# Substitutions in a minibinder against cutinase

The starting design is a 65-residue minibinder against cutinase from Corynebacterium sp. NML130628. Its last strand, residues 60–64, lies between two target strands and pairs with both through backbone hydrogen bonds. Its first strand runs beside target W30, and its helix rests on target I61. Nothing here is measured: structures and outcomes alike are computed.

Target: MLPRTLPHGGNVWLTGVPQLYSGGQIQPLWVAYDAAPFATTQYRTASNRGYAEAKKTVASIANACPNARFSFTGYSLGADIVSRMLNNISHDRGPIAKERVASAALFSSPYQGGNGAVLSAGTSPHVRGALGELEGGYGELGERVLEICNTGDIVCSPSKEQREIVDPAMDVNLSSGTVPDWVLDIARANDGRTSSIVRSIGAHGSYSLAQQHEAANWITNHR

Starting design: MFAILFYKDDDGDEVILIAVKSLDSKLFKVTINRKGKISVKLLTEEEVLEIFKKYGDDHIFNIIL

The two are predicted to dock like this:
Amino acid sequence: MLPRTLPHGGNVWLTGVPQLYSGGQIQPLWVAYDAAPFATTQYRTASNRGYAEAKKTVASIANACPNARFSFTGYSLGADIVSRMLNNISHDRGPIAKERVASAALFSSPYQGGNGAVLSAGTSPHVRGALGELEGGYGELGERVLEICNTGDIVCSPSKEQREIVDPAMDVNLSSGTVPDWVLDIARANDGRTSSIVRSIGAHGSYSLAQQHEAANWITNHR
Amino acid sequence: MFAILFYKDDDGDEVILIAVKSLDSKLFKVTINRKGKISVKLLTEEEVLEIFKKYGDDHIFNIIL
Repeated sequence: MLPRTLPHGGNVWLTGVPQLYSGGQIQPLWVAYDAAPFATTQYRTASNRGYAEAKKTVASIANACPNARFSFTGYSLGADIVSRMLNNISHDRGPIAKERVASAALFSSPYQGGNGAVLSAGTSPHVRGALGELEGGYGELGERVLEICNTGDIVCSPSKEQREIVDPAMDVNLSSGTVPDWVLDIARANDGRTSSIVRSIGAHGSYSLAQQHEAANWITNHR
Repeated sequence: MFAILFYKDDDGDEVILIAVKSLDSKLFKVTINRKGKISVKLLTEEEVLEIFKKYGDDHIFNIIL
């Protein structure tokens, strides 16, 4: 399963299910951001730009539509942005009041676990994301947040050994010439660590249609 | 911003609002009238927000990242 087949903005059918089941009450809205951070920008820079764009978009719609409510769906980098948005909203630092949040669904969040979210059926309660917990978690929003994480996914479920790779991965920007040692190690080495990382990347790309439908049902049922 | 809003306007025409505010700030509205004719109109950001104000206030927006 390739990452671009996942529930972010590239899968129009699955984002349409809540619209269809709600008779049009739920409408999809994709936030444009750089989904390929390692090619042109460092991960954290791309994440922060995406967050700023999402915040601006939500604020604009919320101001134009004072009675509208919001759901949030994110995968990987998008789940990083959604997780931080929910944490900020739940602590009165967001673009909308927490009462305007209907629900959220997170695939492979780097903040997986410990934030008070509801876990999907296949998500282990013992895994923690690569970037740890968010201070204060999701607060009272947690019961409206669904977390979906494949065991072995390097982003939402890294091993202790794999966490050592996350920090240098955050510094990758190929256009600036910044190449962390772990990138060079993968290019040069054919060992068990390489096989483990390949399997972990595979788990990151293997979110099934059933898991995506579970998220769509969640969004549809928490209005 | 990259948004899609579906609604039926006051004339009964099906409308697909597609708002892309990234590189070149293109915002456009696709209208399919009752006879199936498709028309496209470029909109300003203010015009798009007015459509959201009129047709979006009772919605839940699923923000997808």

## 1. N62Y

Binder N62 touches target S71 and hydrogen-bonds to T73. Would I regret ordering N62Y?

Prediction: Not really; binding is about unchanged. Tyrosine adds contacts with target T15, P18, I26, F72 and I219, perhaps offset by the lost T73 bond. The starting design remains the current lead.

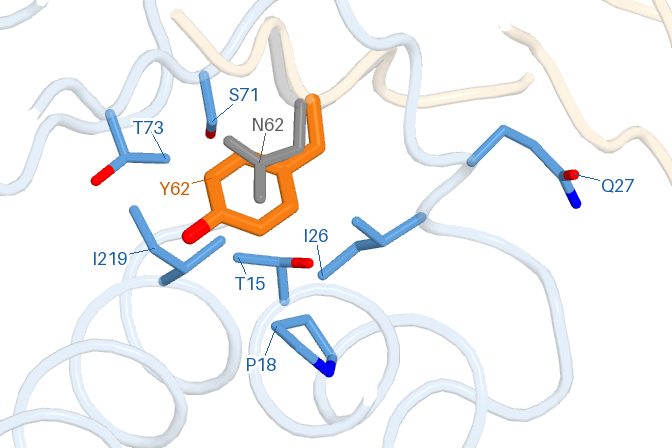
N62Y near target T15, P18 and I26, with the old side chain gray, the new one orange and target residues blue. Each close-up shows one of several predicted models, with close polar atoms joined by dashes; some don't hold up in repeat predictions, and the text doesn't count them.

## 2. F61E

Binder F61 sits against target Q27, I61, A68 and F70. Would F61E make a poorer binder?

Prediction: Yes, a far poorer one, and it is discarded. The variant cannot be placed reliably on the target, probably because a carboxylate is costly to bury in this largely nonpolar site.

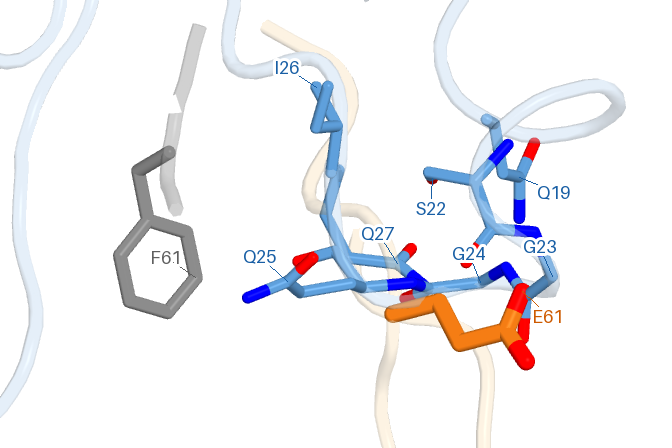
F61E laid onto the earlier design's pose, with target Q19, Q25, I26 and Q27.

## 3. L65V

Binder L65 nestles among target V31, Y33, A54, G78, I81 and V82. Does L65V favour or disfavour binding?

Prediction: It does neither, so leucine stays. Valine loses target A54 and a backbone bond to Y75, but apparently fills enough of the hydrophobic pocket.

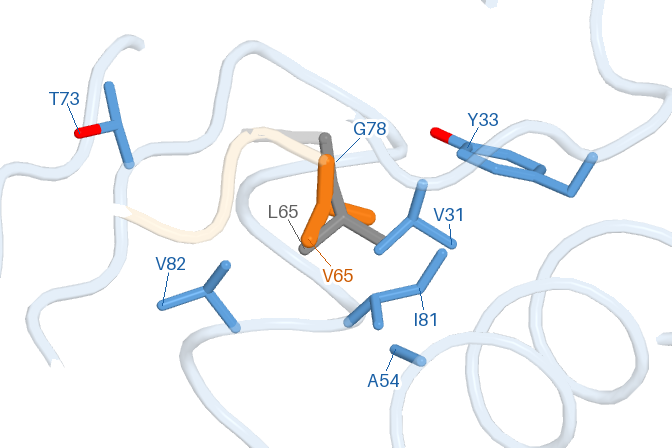
L65V among target V31, Y33, I81 and V82.

## 4. F2M and L65I

Binder F2 lies against target W30, while binder L65 occupies its pocket. How do F2M and L65I rate together?

Prediction: Neutral, most likely; neither is kept. Methionine preserves the packing and backbone bond with target W30. Isoleucine loses target Y33, A54 and the Y75 bond, but the remaining nonpolar contacts seem sufficient.

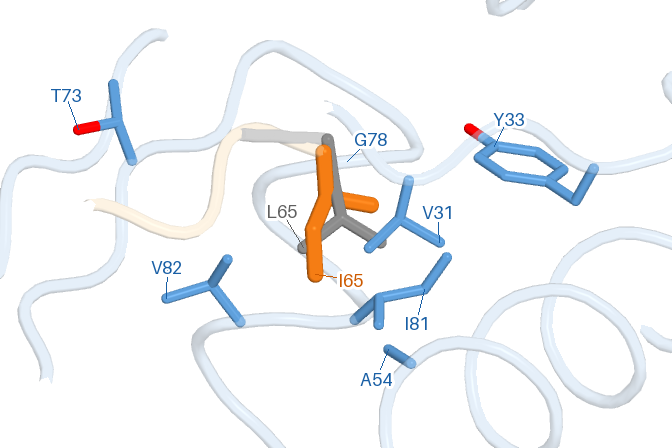
L65I with target V31, Y33, A54 and I81.

## 5. F61Y

Binder F61 holds its ring against target I61, A68 and F70. What is the binding outcome of F61Y?

Prediction: Essentially unchanged binding, and phenylalanine stays. Tyrosine keeps the same contacts, suggesting that the site accepts a hydroxyl when the ring remains.

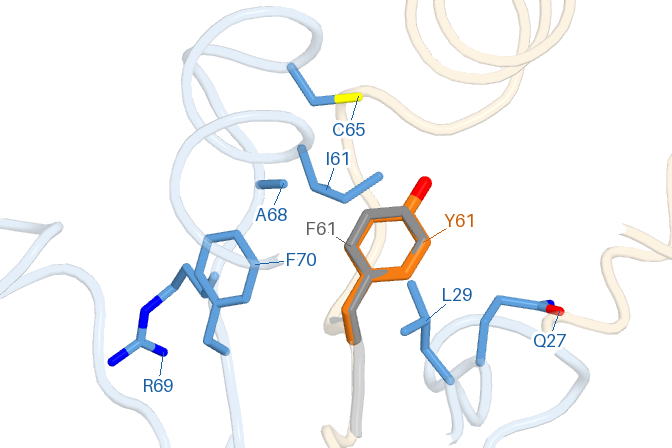
F61Y beside target I61, A68 and F70.

## 6. G56L

Binder G56, in a loop, only grazes target C65 and A68. Would I regret ordering G56L?

Prediction: No, it improves binding, and this variant becomes the current lead. Leucine meets target Q27, which binder H59 and F61 release, while binder M1 and F52 gain target L29. The larger side chain may help the neighbouring helix settle.

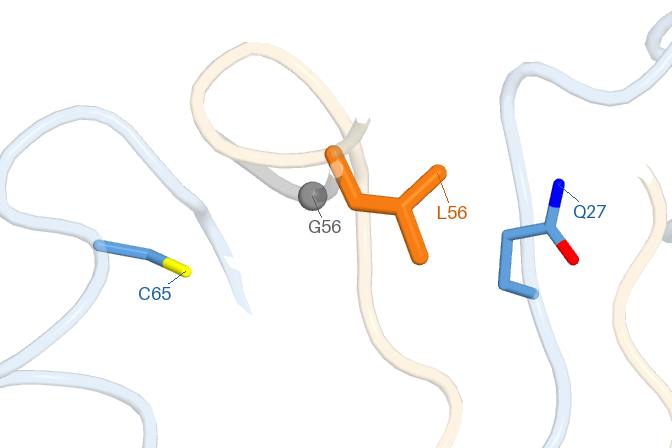
G56L with target Q27 and C65.

## 7. F2K and N62Y

Binder F2 rests on target W30, and binder N62 now hydrogen-bonds to the backbone of target L14. With F2K and N62Y, would the binder be poorer?

Prediction: No, a better one; both substitutions join the current lead. Lysine keeps the target W30 contacts, and tyrosine again reaches target T15, P18, I26 and I219. A possible repulsion between binder K21 and target K56 also disappears. N62Y alone is neutral in the starting design and F2K is never isolated, so neither earns separate credit.

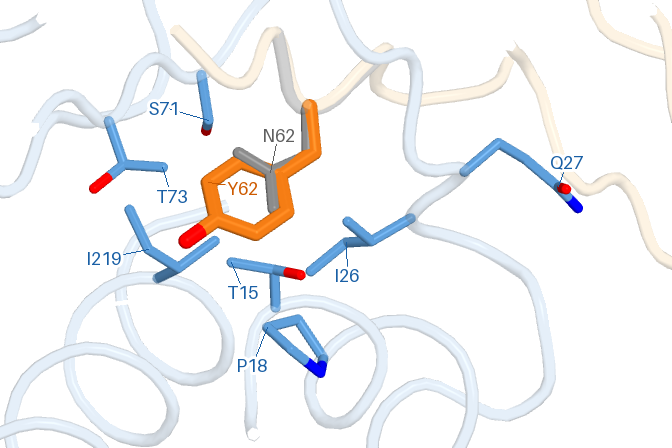
N62Y among target T15, P18, I26 and I219.

## 8. I60K

Binder I60 contacts target I26, R69, F70, A102 and R223. Does I60K favour or disfavour binding?

Prediction: It strongly disfavours binding and is dropped. Lysine touches only target Q25, and the backbone bonds to Q25 and Q27 vanish. A positive charge probably fits badly among nonpolar groups and arginines.

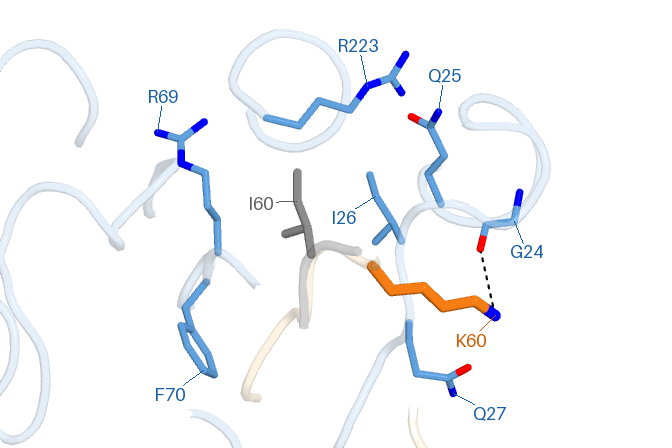
I60K with target Q25, I26, R69 and R223.

## 9. S22D

Binder S22, in a loop, has no lasting target contact. How does S22D rate?

Prediction: Beneficial, most likely, and it enters the current lead. Aspartate touches target M1, and binder I4 gains a backbone bond to target P28, though binder F6 loses its packing against target Q19. Attraction to the target's amino terminus may contribute.

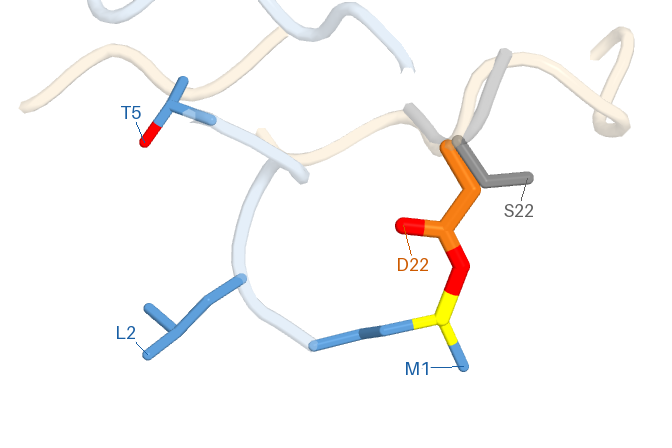
S22D near target M1, L2 and T5.

## 10. L65I

Binder L65 still fills its pocket, now with a backbone hydrogen bond to target Y33. What is the outcome of L65I alone?

Prediction: Much the same binding, so leucine stays. Isoleucine gives up target Y33 and A54 but retains V31, G78, I81 and V82. The pocket appears tolerant of different aliphatic shapes.

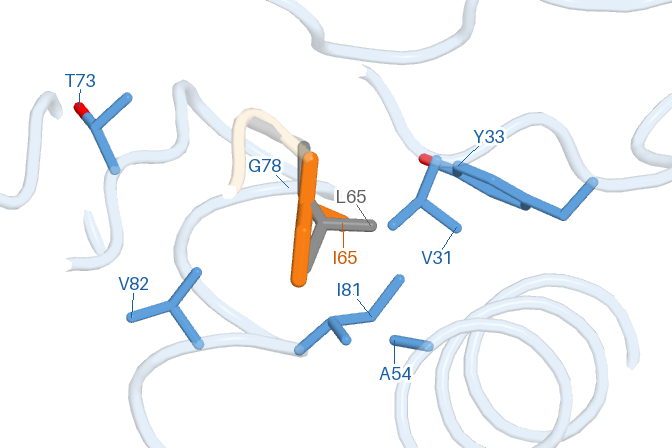
L65I with target V31, G78, I81 and V82.

## 11. L23Y

Binder L23, in a loop, leans on target R4, A32, Y33 and E53. Would I regret ordering L23Y?

Prediction: Probably; binding gets much worse, and the variant is set aside. Tyrosine finds no stable contact, perhaps because its ring is too bulky for the space leucine uses.

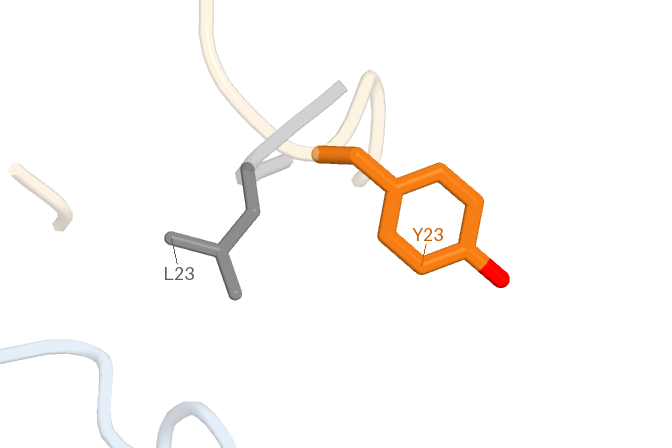
L23Y with the old binder laid onto the new pose and no target residue close enough to draw.

## 12. H59S

Binder H59, just before the last strand, touches target Q25 and Q27. Would H59S make a poorer binder?

Prediction: No, about as good as before; histidine stays. Serine keeps the backbone bond to target R69 and hydrogen-bonds to Q27, plausibly compensating for lost packing.

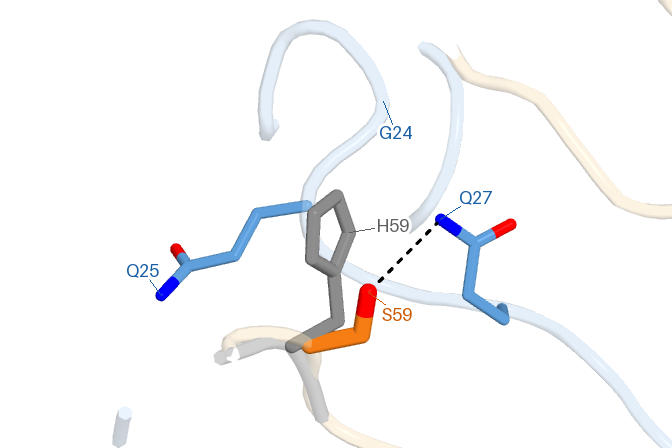
H59S beside target G24, Q25 and Q27.

## 13. L23Y and L65I

Binder L23 and L65 both touch target Y33. Do L23Y and L65I together favour or disfavour binding?

Prediction: They strongly disfavour it, and neither is kept. Isoleucine holds most of its pocket, while tyrosine again lacks a steady partner. The single substitutions point to L23Y as the cause.

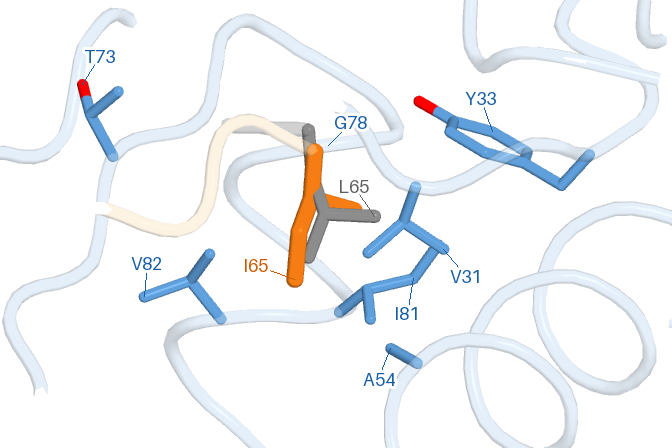
L65I among target V31, Y33, I81 and V82.

## 14. F52M

Binder F52 extends from the helix onto target L29 and I61. How does F52M rate?

Prediction: Very harmful, most likely, so phenylalanine stays. Methionine only brushes target L29, I61 and C65. A slim, flexible chain probably cannot replace the broad ring.

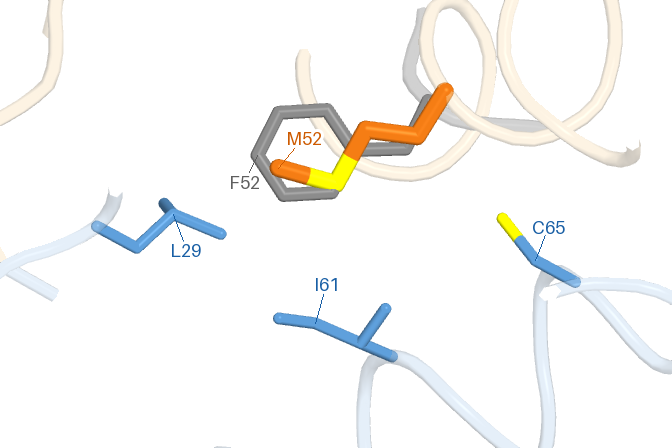
F52M with target L29, I61 and C65.

## 15. D58G

Binder D58, in the loop before the last strand, makes no persistent target contact. What is the binding outcome of D58G?

Prediction: Severely impaired binding, and aspartate stays. Glycine skims target N67 and A68, and backbone pairing is lost between binder D57 and target A68, and between binder I4 and target P28. Direct contacts at position 58 do not explain this; glycine may loosen the loop.

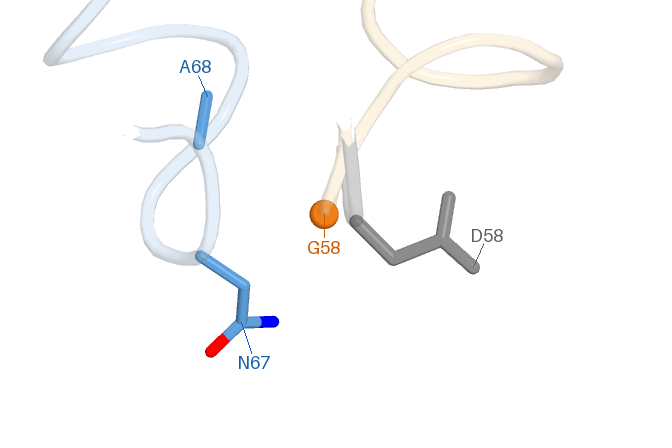
D58G near target N67 and A68.

## What this target wants

The best design carries F2K, S22D, G56L and N62Y. It is predicted to bind far better than the start, with a confidently modelled interface.

Final design: MKAILFYKDDDGDEVILIAVKDLDSKLFKVTINRKGKISVKLLTEEEVLEIFKKYLDDHIFYIIL

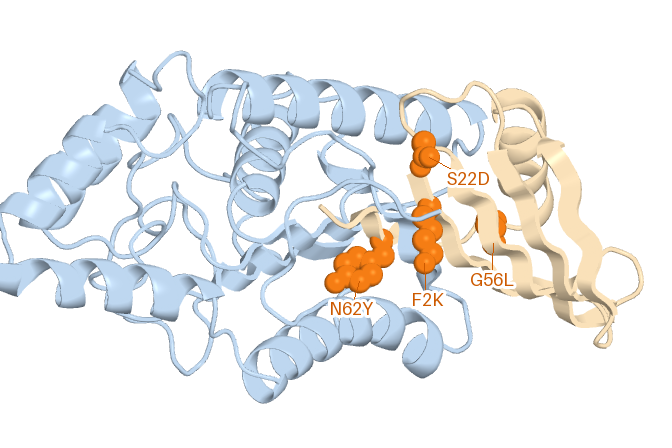
The final complex, with the target pale blue, the binder pale orange and substituted side chains as orange spheres.

The predictions favour a binder strand at 60–64 that hydrogen-bonds along both edges and presents hydrophobic side chains: isoleucine at 60, 63 and 64, and phenylalanine or tyrosine at 61. Leucine, isoleucine or valine suits position 65. Around this core they favour binder L23, F52, L56 and D22, plus K2 and Y62 as a pair, while position 59 accepts histidine or serine.

They argue against lysine at binder position 60, glutamate at 61, tyrosine at 23 and methionine at 52. They also disfavour glycine at 58, even though the aspartate there has no steady hold on the target.